Researcher: The target is the flavin prenyltransferase UbiX.

Target sequence: MKILIAITGASGMPYAAKLIETFENLNVNYNGIVSTPALKIFRRETENKTALLQKFYSDANMEAPFSSGSSSVDAMVIIPCSMKTLAAIAGGYASNLITRSADVMLKERKKLIIVPRETPLNSIHLENMLKLSNMGAVILPAMPAFYHSPENIEDILNFIAGKVLDVLEIKNNLYRRWGD

Starting minibinder sequence: GRAERVRQLIRIVQQFQANAEEFKEYIRENYPPDNEFAQEYLKGADDYLANLEGNKQALQAELQ

The predicted pose of the binder on its target:
């Protein structure tokens, strides 16, 4: 299974960092894309863990090998997903590598997991999420909480990363499930 | 039609509410009740749930 992870310009970068670290620990085969606005936010929110993104493609790089429908990507995760990126995907505006890759996932009926981090939500946000859900995307909101340093929220990060892995059908024990 | 779309929106909001409630239970299981980070996360979840409830009530009113 080959996973594509995309990071967009929204708060919630520790969730992305945790998922990347988990993919490394589980030897998951993945490629990454990061948007330009996301880089500064990632550096700030993860206390400069930018080394995790060393092999990530820029979302401006439309020549990446997974930008076409002939790519062998099996699933895509957008974490965090900004409301701008959500709206672009829902509207069919595949103008960068992230939105193009998401469009390919929807067209080929492959798993697309969207982890938005936005509060308060308004009706426009909900309509866009419904549209993508009706096209087969999985909408998995990250919890809107105040972010402290990453070492203070590890259990929260494990909860969200574990939920993503569950949707990807990757066995994990990152969080305790109901009835354990 | 329009009524079915509104019901679909209500179902999505309900899914988000259920996820937030599960998150709150997870926090309660992993932290003492007087932990400052846990209190902050529970408050954030409650604010999020309140926003979702407002959205749900507006959608339910469209079905009247």
């Amino acid at each position: 299974m080959k996973i594509l992870i995309a990071i967009t310009g929204a708060s919630g970068m520790p969730y992305a960092a945790k998922l990347i670290e988990t993919f490394e620990n589980l030897n998951v085969n993945y490629n990454g894309i990061v948007s330009t606005p996301a880089l500064k936010i990632f550096r700030r929110e993860t206390e400069n863990k930018t080394a995790l993104l060393q092999k990530f493609y820029s979302d401006a790089n439309m020549e990446a090998p997974f930008s076409s429908g002939s790519s062998s990507v099996d699933a895509m995760v957008i974490i965090p997903c900004s409301m701008k990126t959500l709206a672009a995907i829902a509207g069919g505006y595949a103008s960068n590598l992230i939105t193009r890759s998401a469009d390919v996932m929807l067209k080929e009926r492959k798993k697309l997991i969207i982890v938005p981090r936005e509060t308060p939500l308004n009706s426009i946000h909900l309509e866009n999420m419904l549209k993508l859900s009706n096209m087969g995307a999985v909408i998995l909101p990250a919890m809107p909480a105040f972010y402290h340093s990453p070492e203070n929220i590890e259990d929260i990060l494990n909860f969200i990363a574990g939920k993503v892995l569950d949707v990807l059908e990757i066995k994990n024990n990152l969080y305790r499930r109901w009835g354990d | 039609g329009r009524a079915e779309r509104v019901r679909q929106l209500i179902r999505i909001v309900q899914q988000f509410q259920a996820n937030a409630e599960e998150f709150k239970e997870y926090i309660r299981e992993n932290y003492p009740p007087d932990n400052e980070f846990a209190q902050e996360y529970l408050k954030g979840a409650d604010d999020y749930l309140a926003n979702l409830e407002g959205n749900k009530q507006a959608l339910q009113a469209e079905l009247q």

Modeller: All the structures and outcomes we discuss are computed predictions, and none is an experimental measurement.

Researcher: The first candidate changes the binder's isoleucine 12 to leucine, in helix 1. What happens?

Modeller: Predicted binding is greatly improved. Ile12 rests against the target's Leu130, whereas leucine reaches both Leu130 and Met129. Elsewhere, binder Phe16 gains contact with target Leu126, and binder Asn30 with target Asp155. Leucine branches farther from the backbone, which probably fits this nonpolar patch better, and it is generally more comfortable in a helix. This becomes the baseline.

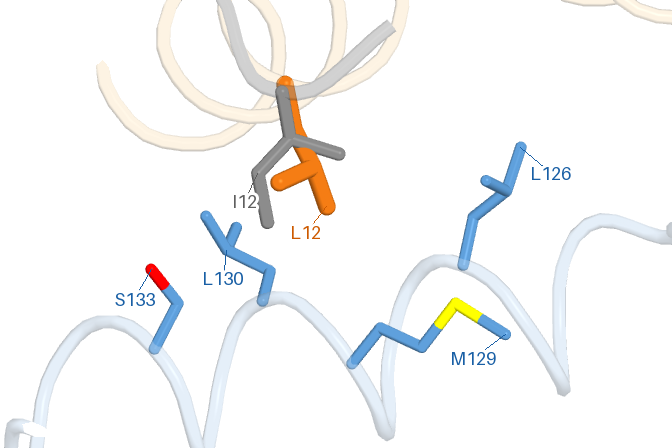
Isoleucine 12 to leucine, with the old side chain in gray, the new one in orange, and target Leu126, Met129, Leu130 and Ser133 in blue. Each close-up shows one of several predicted models, with close polar atoms joined by dashes; the description keeps to bonds found in a majority of the models.

Researcher: What about tyrosine 26 to tryptophan in helix 1, with leucine 52 to valine in helix 2?

Modeller: That candidate ranks worse, so the baseline stays. Tyr26 lies against the target's Asp155, Phe159 and Tyr175 and hydrogen bonds to the Asp155 backbone. Tryptophan keeps those neighbours but loses the bond, and binder Glu40 also loses its bond to target His148. Position 52 only grazes target Leu121 with either side chain. The missing tyrosine hydroxyl is a plausible cause, though the two mutations are not separated.

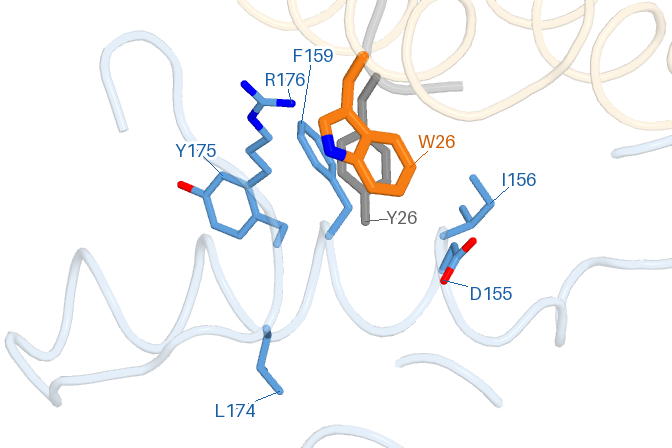
Tyrosine 26 to tryptophan, beside target Asp155, Phe159 and Tyr175.

Researcher: And asparagine 30 to arginine, at the end of helix 1?

Modeller: Predicted binding is essentially unchanged. Arginine keeps the contact with target Asp155 and adds a salt bridge, while binder Tyr31 gains a hydrogen bond to the same aspartate. However, binder Tyr41 loses contact with target Phe146 and Ile153. The gains and losses may cancel, and the mutation is not kept.

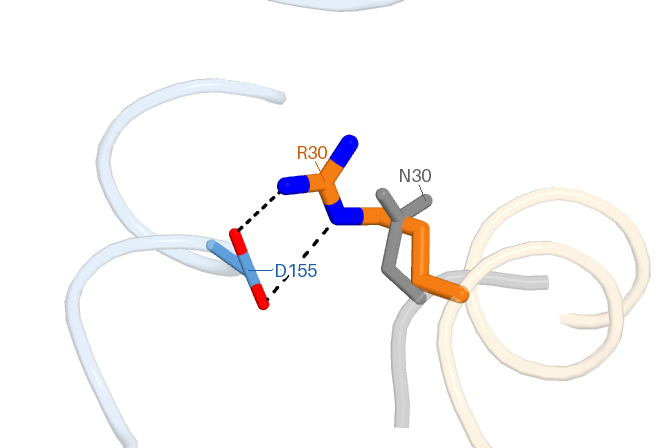
Asparagine 30 to arginine, with target Asp155.

Researcher: How does tyrosine 41 to arginine fare, in helix 2?

Modeller: It is predicted to impair binding and is dropped. The tyrosine sits among target Ala145, Phe146, Ile153 and Ile156. Arginine hydrogen bonds to the Ala145 backbone and still meets Ile156, but gives up Phe146 and Ile153. My inference is that a charged group is poorly accommodated on this largely nonpolar surface, even with a new hydrogen bond.

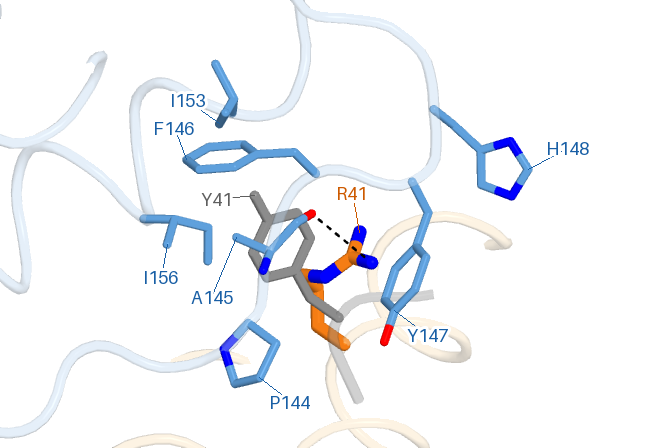
Tyrosine 41 to arginine, near target Ala145, Phe146, Ile153 and Ile156.

Researcher: Farther along helix 2, what does tyrosine 48 to phenylalanine do?

Modeller: It ranks about level with the baseline, which stays. Tyrosine touches target Met143, while phenylalanine settles against Leu121, Pro141 and Pro144 instead. Binder Arg2 also gains a salt bridge with target Glu127. Either ring seems to suit this hydrophobic loop, suggesting that the hydroxyl matters little.

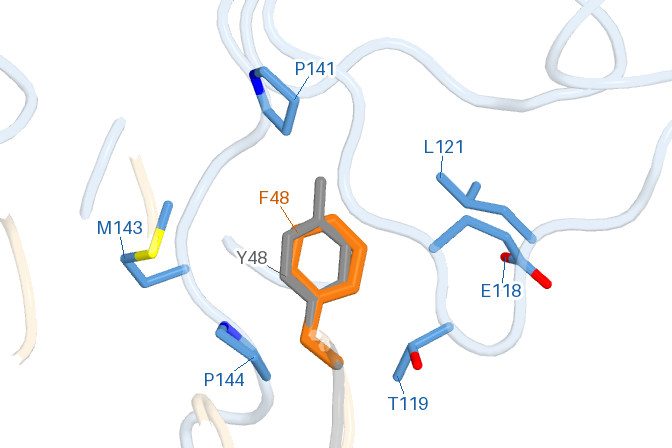
Tyrosine 48 to phenylalanine, among target Leu121, Pro141, Met143 and Pro144.

Researcher: Suppose we change leucine 9 to tyrosine and tyrosine 26 to arginine, both in helix 1.

Modeller: Predicted binding is sharply reduced, and neither is kept. In the baseline, Leu9 nestles against target Leu126, Glu127 and Leu130, and Tyr26 against Asp155, Phe159 and Tyr175. The candidate cannot be placed reliably on the target, so its contacts are unknown. Crowding at position 9 or losing the ring and hydroxyl at 26 could each be responsible.

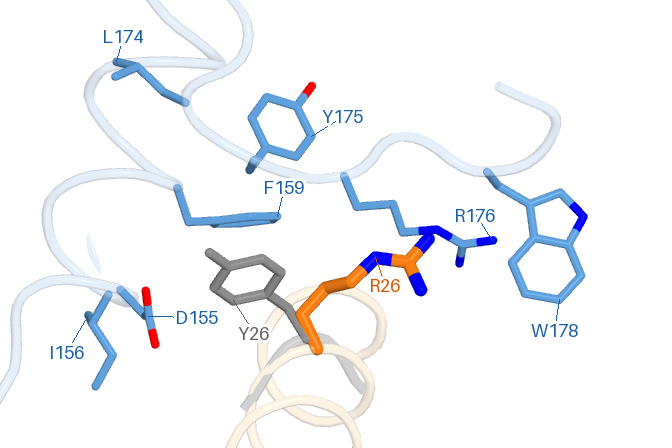
Tyrosine 26 to arginine, overlaid on the baseline's pose near target Asp155, Phe159 and Tyr175.

Researcher: What of glutamine 15 to tryptophan and alanine 20 to tryptophan in helix 1, plus tyrosine 31 to asparagine in the loop?

Modeller: Together they rank far worse and are set aside. Trp15 makes fuller contact with target Ile139, and Trp20 adds target Ala142 to alanine's contact with Met143. Asn31 trades packing against target Asp155 and Ile156 for a hydrogen bond to Asp155. Meanwhile, binder Tyr26 loses its bond to the target backbone, and binder Tyr48 leaves Met143. The bulky rings may displace their neighbours, but no single mutation can be blamed.

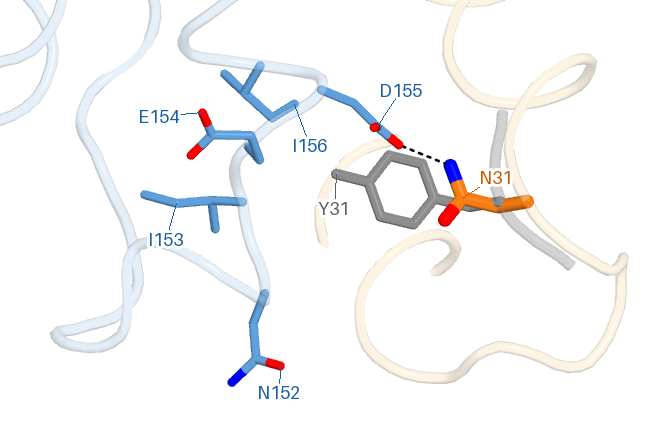
Tyrosine 31 to asparagine, beside target Asn152, Asp155 and Ile156.

Researcher: And tyrosine 41 to glutamate with glycine 44 to glutamate, in helix 2?

Modeller: The pair is predicted to impair binding, so the baseline holds. Glu41 retains target Ala145 and Ile156 but loses Phe146 and Ile153, and Glu44 only brushes target Pro144. Binder Phe37 and Glu40 both lose contact with target His148. Charge again seems unwelcome here, though either glutamate could be the cause.

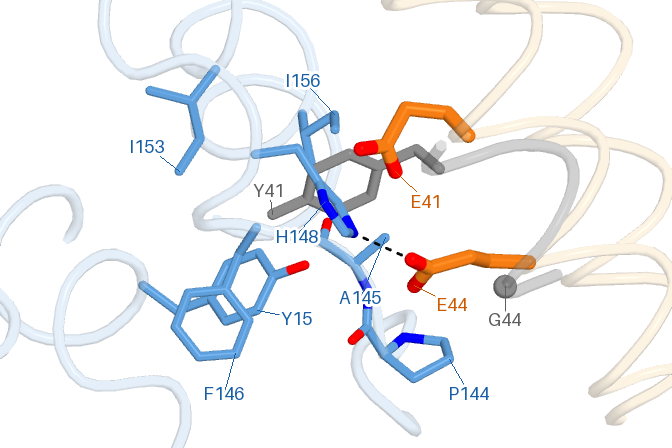
Tyrosine 41 to glutamate and glycine 44 to glutamate, near target Pro144, Ala145, Phe146 and Ile156.

Researcher: What happens when asparagine 30 to arginine, tyrosine 41 to threonine and tyrosine 48 to phenylalanine come together?

Modeller: Predicted binding is improved, and all three enter the baseline. Arg30 forms its salt bridge with target Asp155, to which binder Tyr31 now hydrogen bonds. Phe48 keeps target Met143 and adds Leu121, Pro141 and Pro144. The small, uncharged Thr41 touches only target Ile156, so a ring there appears dispensable. Arg30 and Phe48 each make little difference alone, and Thr41 is never seen alone, so the gain belongs to the combination.

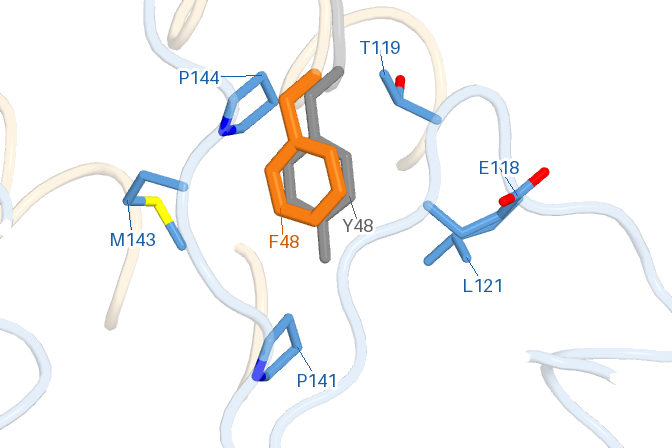
Tyrosine 48 to phenylalanine, facing target Leu121, Pro141, Met143 and Pro144.

Researcher: In helix 2, how about phenylalanine 37 to glutamine, alanine 45 to arginine and phenylalanine 48 to leucine?

Modeller: This ranks far worse and is discarded. Gln37 touches target Ile153 in place of Asn152 and Ile156, and Leu48 loses the ring's hold on the hydrophobic loop. Where alanine has no steady partner, Arg45 makes a salt bridge with target Glu118 and hydrogen bonds to the Ala142 and Met143 backbone. Binder Phe23 also loses Met143. The new polar contacts may fail to repay the lost packing, though the effects are entangled.

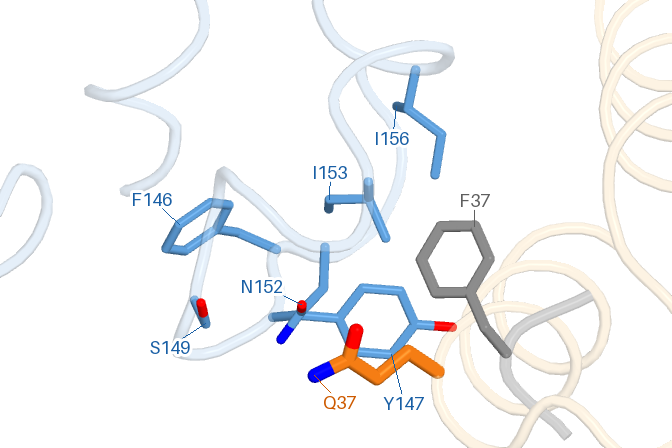
Phenylalanine 37 to glutamine, beside target Asn152, Ile153 and Ile156.

Researcher: Take glutamine 8 to phenylalanine and glutamate 22 to threonine in helix 1, with leucine 52 to histidine.

Modeller: Predicted binding is greatly reduced, so the baseline stands. There, Gln8 touches target Leu130 and hydrogen bonds to Asn134, Glu22 lies on target Phe159 and pairs with Lys163, and Leu52 skims target Leu121. No trustworthy arrangement emerges for the candidate. Phenylalanine cannot supply that hydrogen bond, nor threonine that salt bridge, but the cause remains uncertain.

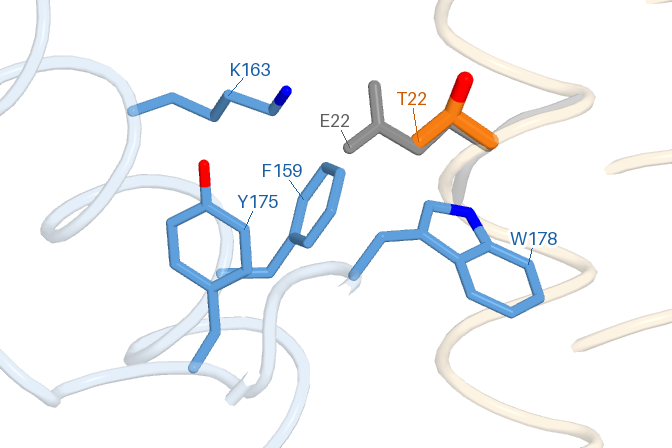
Glutamate 22 to threonine, near target Phe159 and Lys163.

Researcher: What follows from asparagine 19 to alanine in helix 1 and phenylalanine 37 to glycine?

Modeller: Predicted binding is about the same, and neither is carried forward. Asn19 has only glancing contacts, which alanine gives up. Gly37 loses the ring's packing against target Asn152 and Ile156, while binder Thr41 gains a hydrogen bond to Asn152. Either that bond compensates, or the ring contributes less than its contacts suggest.

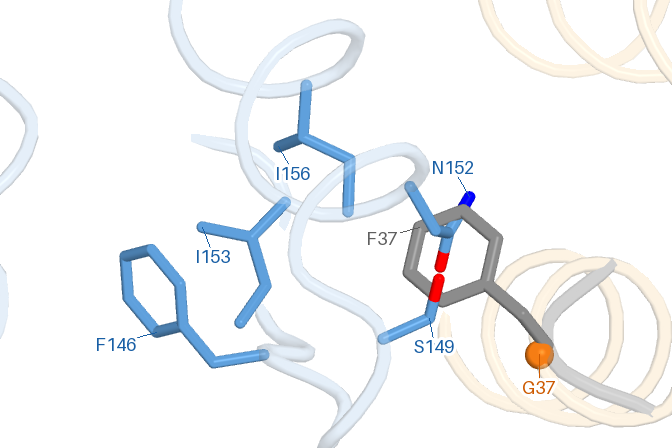
Phenylalanine 37 to glycine, with target Asn152, Ile153 and Ile156.

Researcher: And asparagine 19 to leucine, with leucine 59 to tyrosine in helix 2?

Modeller: These are predicted to improve binding, and both join the baseline. Leu19 fits against target Pro141, Met143, Phe159 and Lys163, which asparagine scarcely reaches. Tyr59 hydrogen bonds to target Ser123 and leans on it and Leu126, where leucine has no lasting contact. One plausibly fills a mostly nonpolar gap while the other extends the interface, but their shares are unknown.

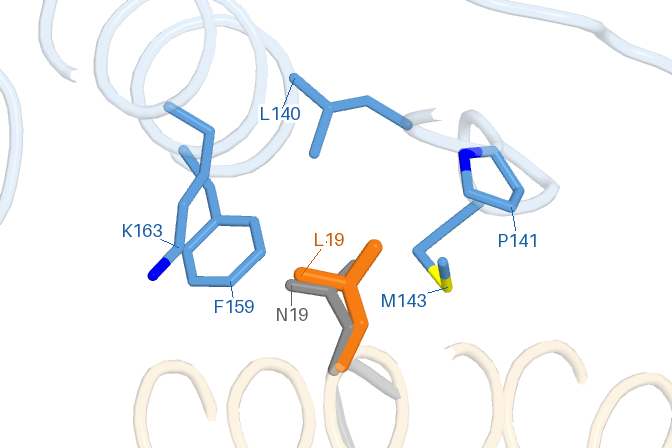
Asparagine 19 to leucine, among target Pro141, Met143, Phe159 and Lys163.

Researcher: Along helix 1, what about phenylalanine 16 to leucine, phenylalanine 23 to lysine and tyrosine 26 to valine?

Modeller: The candidate ranks far worse and is not adopted. Phe16 spans target Leu126, Met129, Ile139 and Pro141, while leucine keeps only Pro141. Lys23 retains target Met143, Ile156 and Phe159, but brings a charge among them. Val26 keeps target Phe159 and loses Tyr175 and Asp155, backbone bond included. These rings probably matter as a group, though none is isolated here.

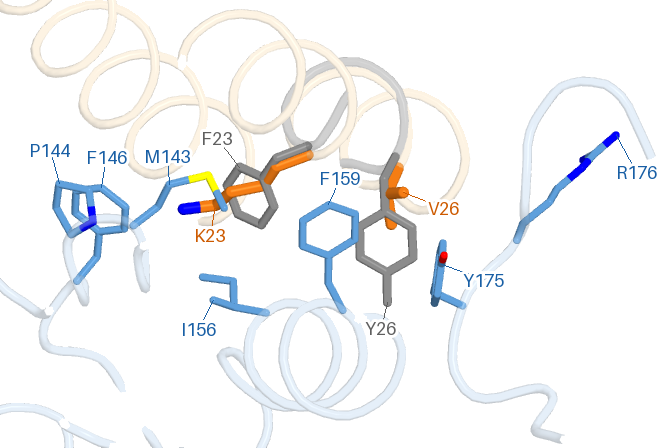
Phenylalanine 23 to lysine and tyrosine 26 to valine, near target Met143, Ile156, Phe159 and Tyr175.

Researcher: In the same helix, how do arginine 5 to glutamine and glutamine 15 to arginine compare?

Modeller: They leave predicted binding effectively unchanged, and the baseline remains. Position 5 only skirts target Glu127 and Leu130 either way, and position 15 swaps a faint contact with target Ile139 for one with Ser133. Both seem peripheral enough to tolerate these polar exchanges.

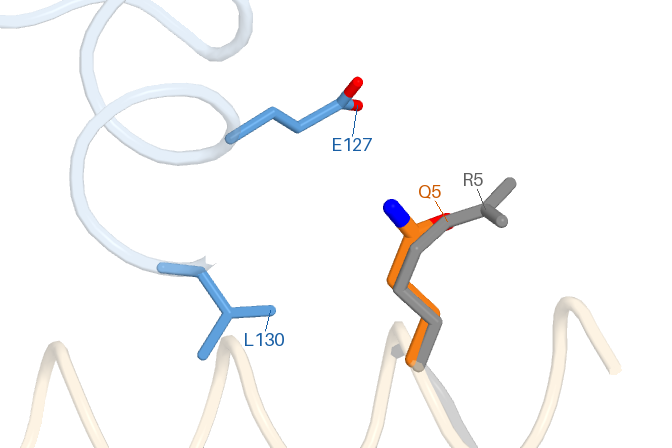
Arginine 5 to glutamine, beside target Glu127 and Leu130.

Researcher: Consider leucine 12 to alanine, with glutamate 40 to tryptophan and asparagine 51 to tyrosine in helix 2.

Modeller: That set is predicted to impair binding severely and is dropped. In the baseline, Leu12 covers target Met129 and Leu130, Glu40 touches target Phe146, and Asn51 rests on target Pro120 while hydrogen bonding to the Leu121 backbone. The candidate's placement is too uncertain to read. Alanine might leave a hollow, or the new rings might crowd the target's loops.

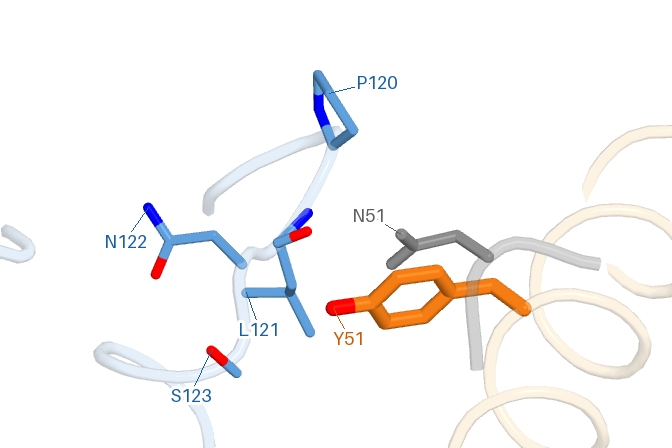
Asparagine 51 to tyrosine, near target Pro120, Leu121 and Asn122.

Researcher: What does asparagine 55 to glutamine do, in helix 2?

Modeller: It ranks much the same, so asparagine stays. Both amides hydrogen bond to the backbone of target Leu121 and touch Leu126, and glutamine also reaches Asn122. Keeping the bond may matter more than side-chain length.

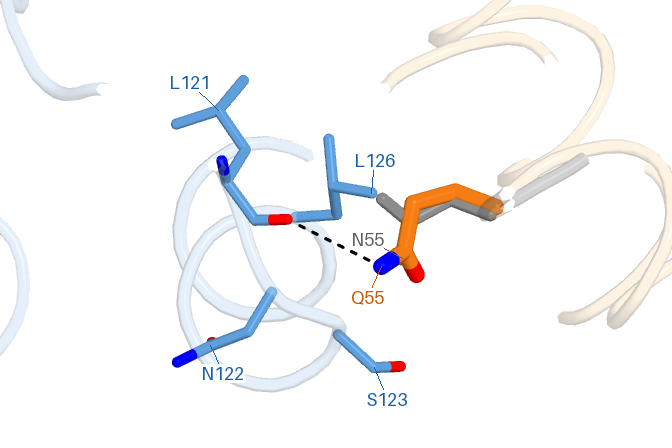
Asparagine 55 to glutamine, with target Leu121, Asn122 and Leu126.

Researcher: Which design ranks best overall?

Modeller: The one carrying Leu12, Leu19, Arg30, Thr41, Phe48 and Tyr59. It ranks far better than the start, and its interface is predicted with confidence.

Its sequence is: GRAERVRQLIRLVQQFQALAEEFKEYIRERYPPDNEFAQETLKGADDFLANLEGNKQAYQAELQ

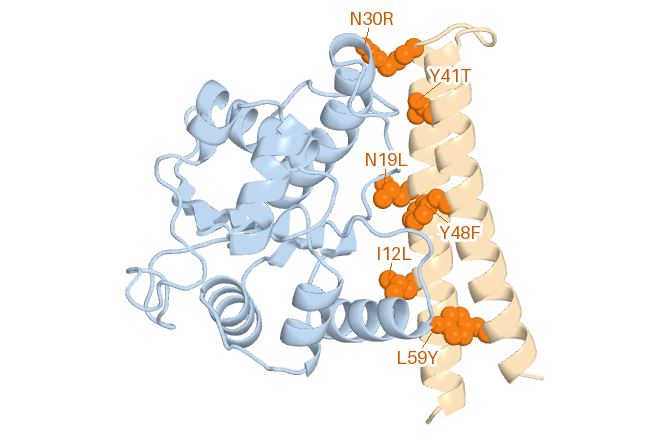
The whole final complex, with the target in pale blue, the binder in pale orange and side chains that differ from the start as orange spheres.

Researcher: So what does this target want from a binder?

Modeller: The predictions favor a nonpolar face along helix 1. Binder Leu9 and Leu12 cover the patch around target Leu130, with leucine at 12 the clearest single gain. Binder Phe16, Leu19 and Phe23 continue across target Met129, Pro141, Met143 and Phe159, and an aromatic ring at 48 meets the hydrophobic loop from helix 2.

Around that core, they favor well-placed polar groups: binder Tyr26, Arg30 and Tyr31 at target Asp155, Glu22 at target Lys163, amides at 51 and 55 on the target's Leu121 backbone, and Tyr59 at target Ser123. Much of this rests on grouped mutations.

They argue against charge at binder position 41, stripping the rings from 16, 23 and 26 together, and crowding the interface with several new bulky residues. An extra salt bridge or hydrogen bond is not enough to expect better binding, especially when nonpolar packing is lost along the way.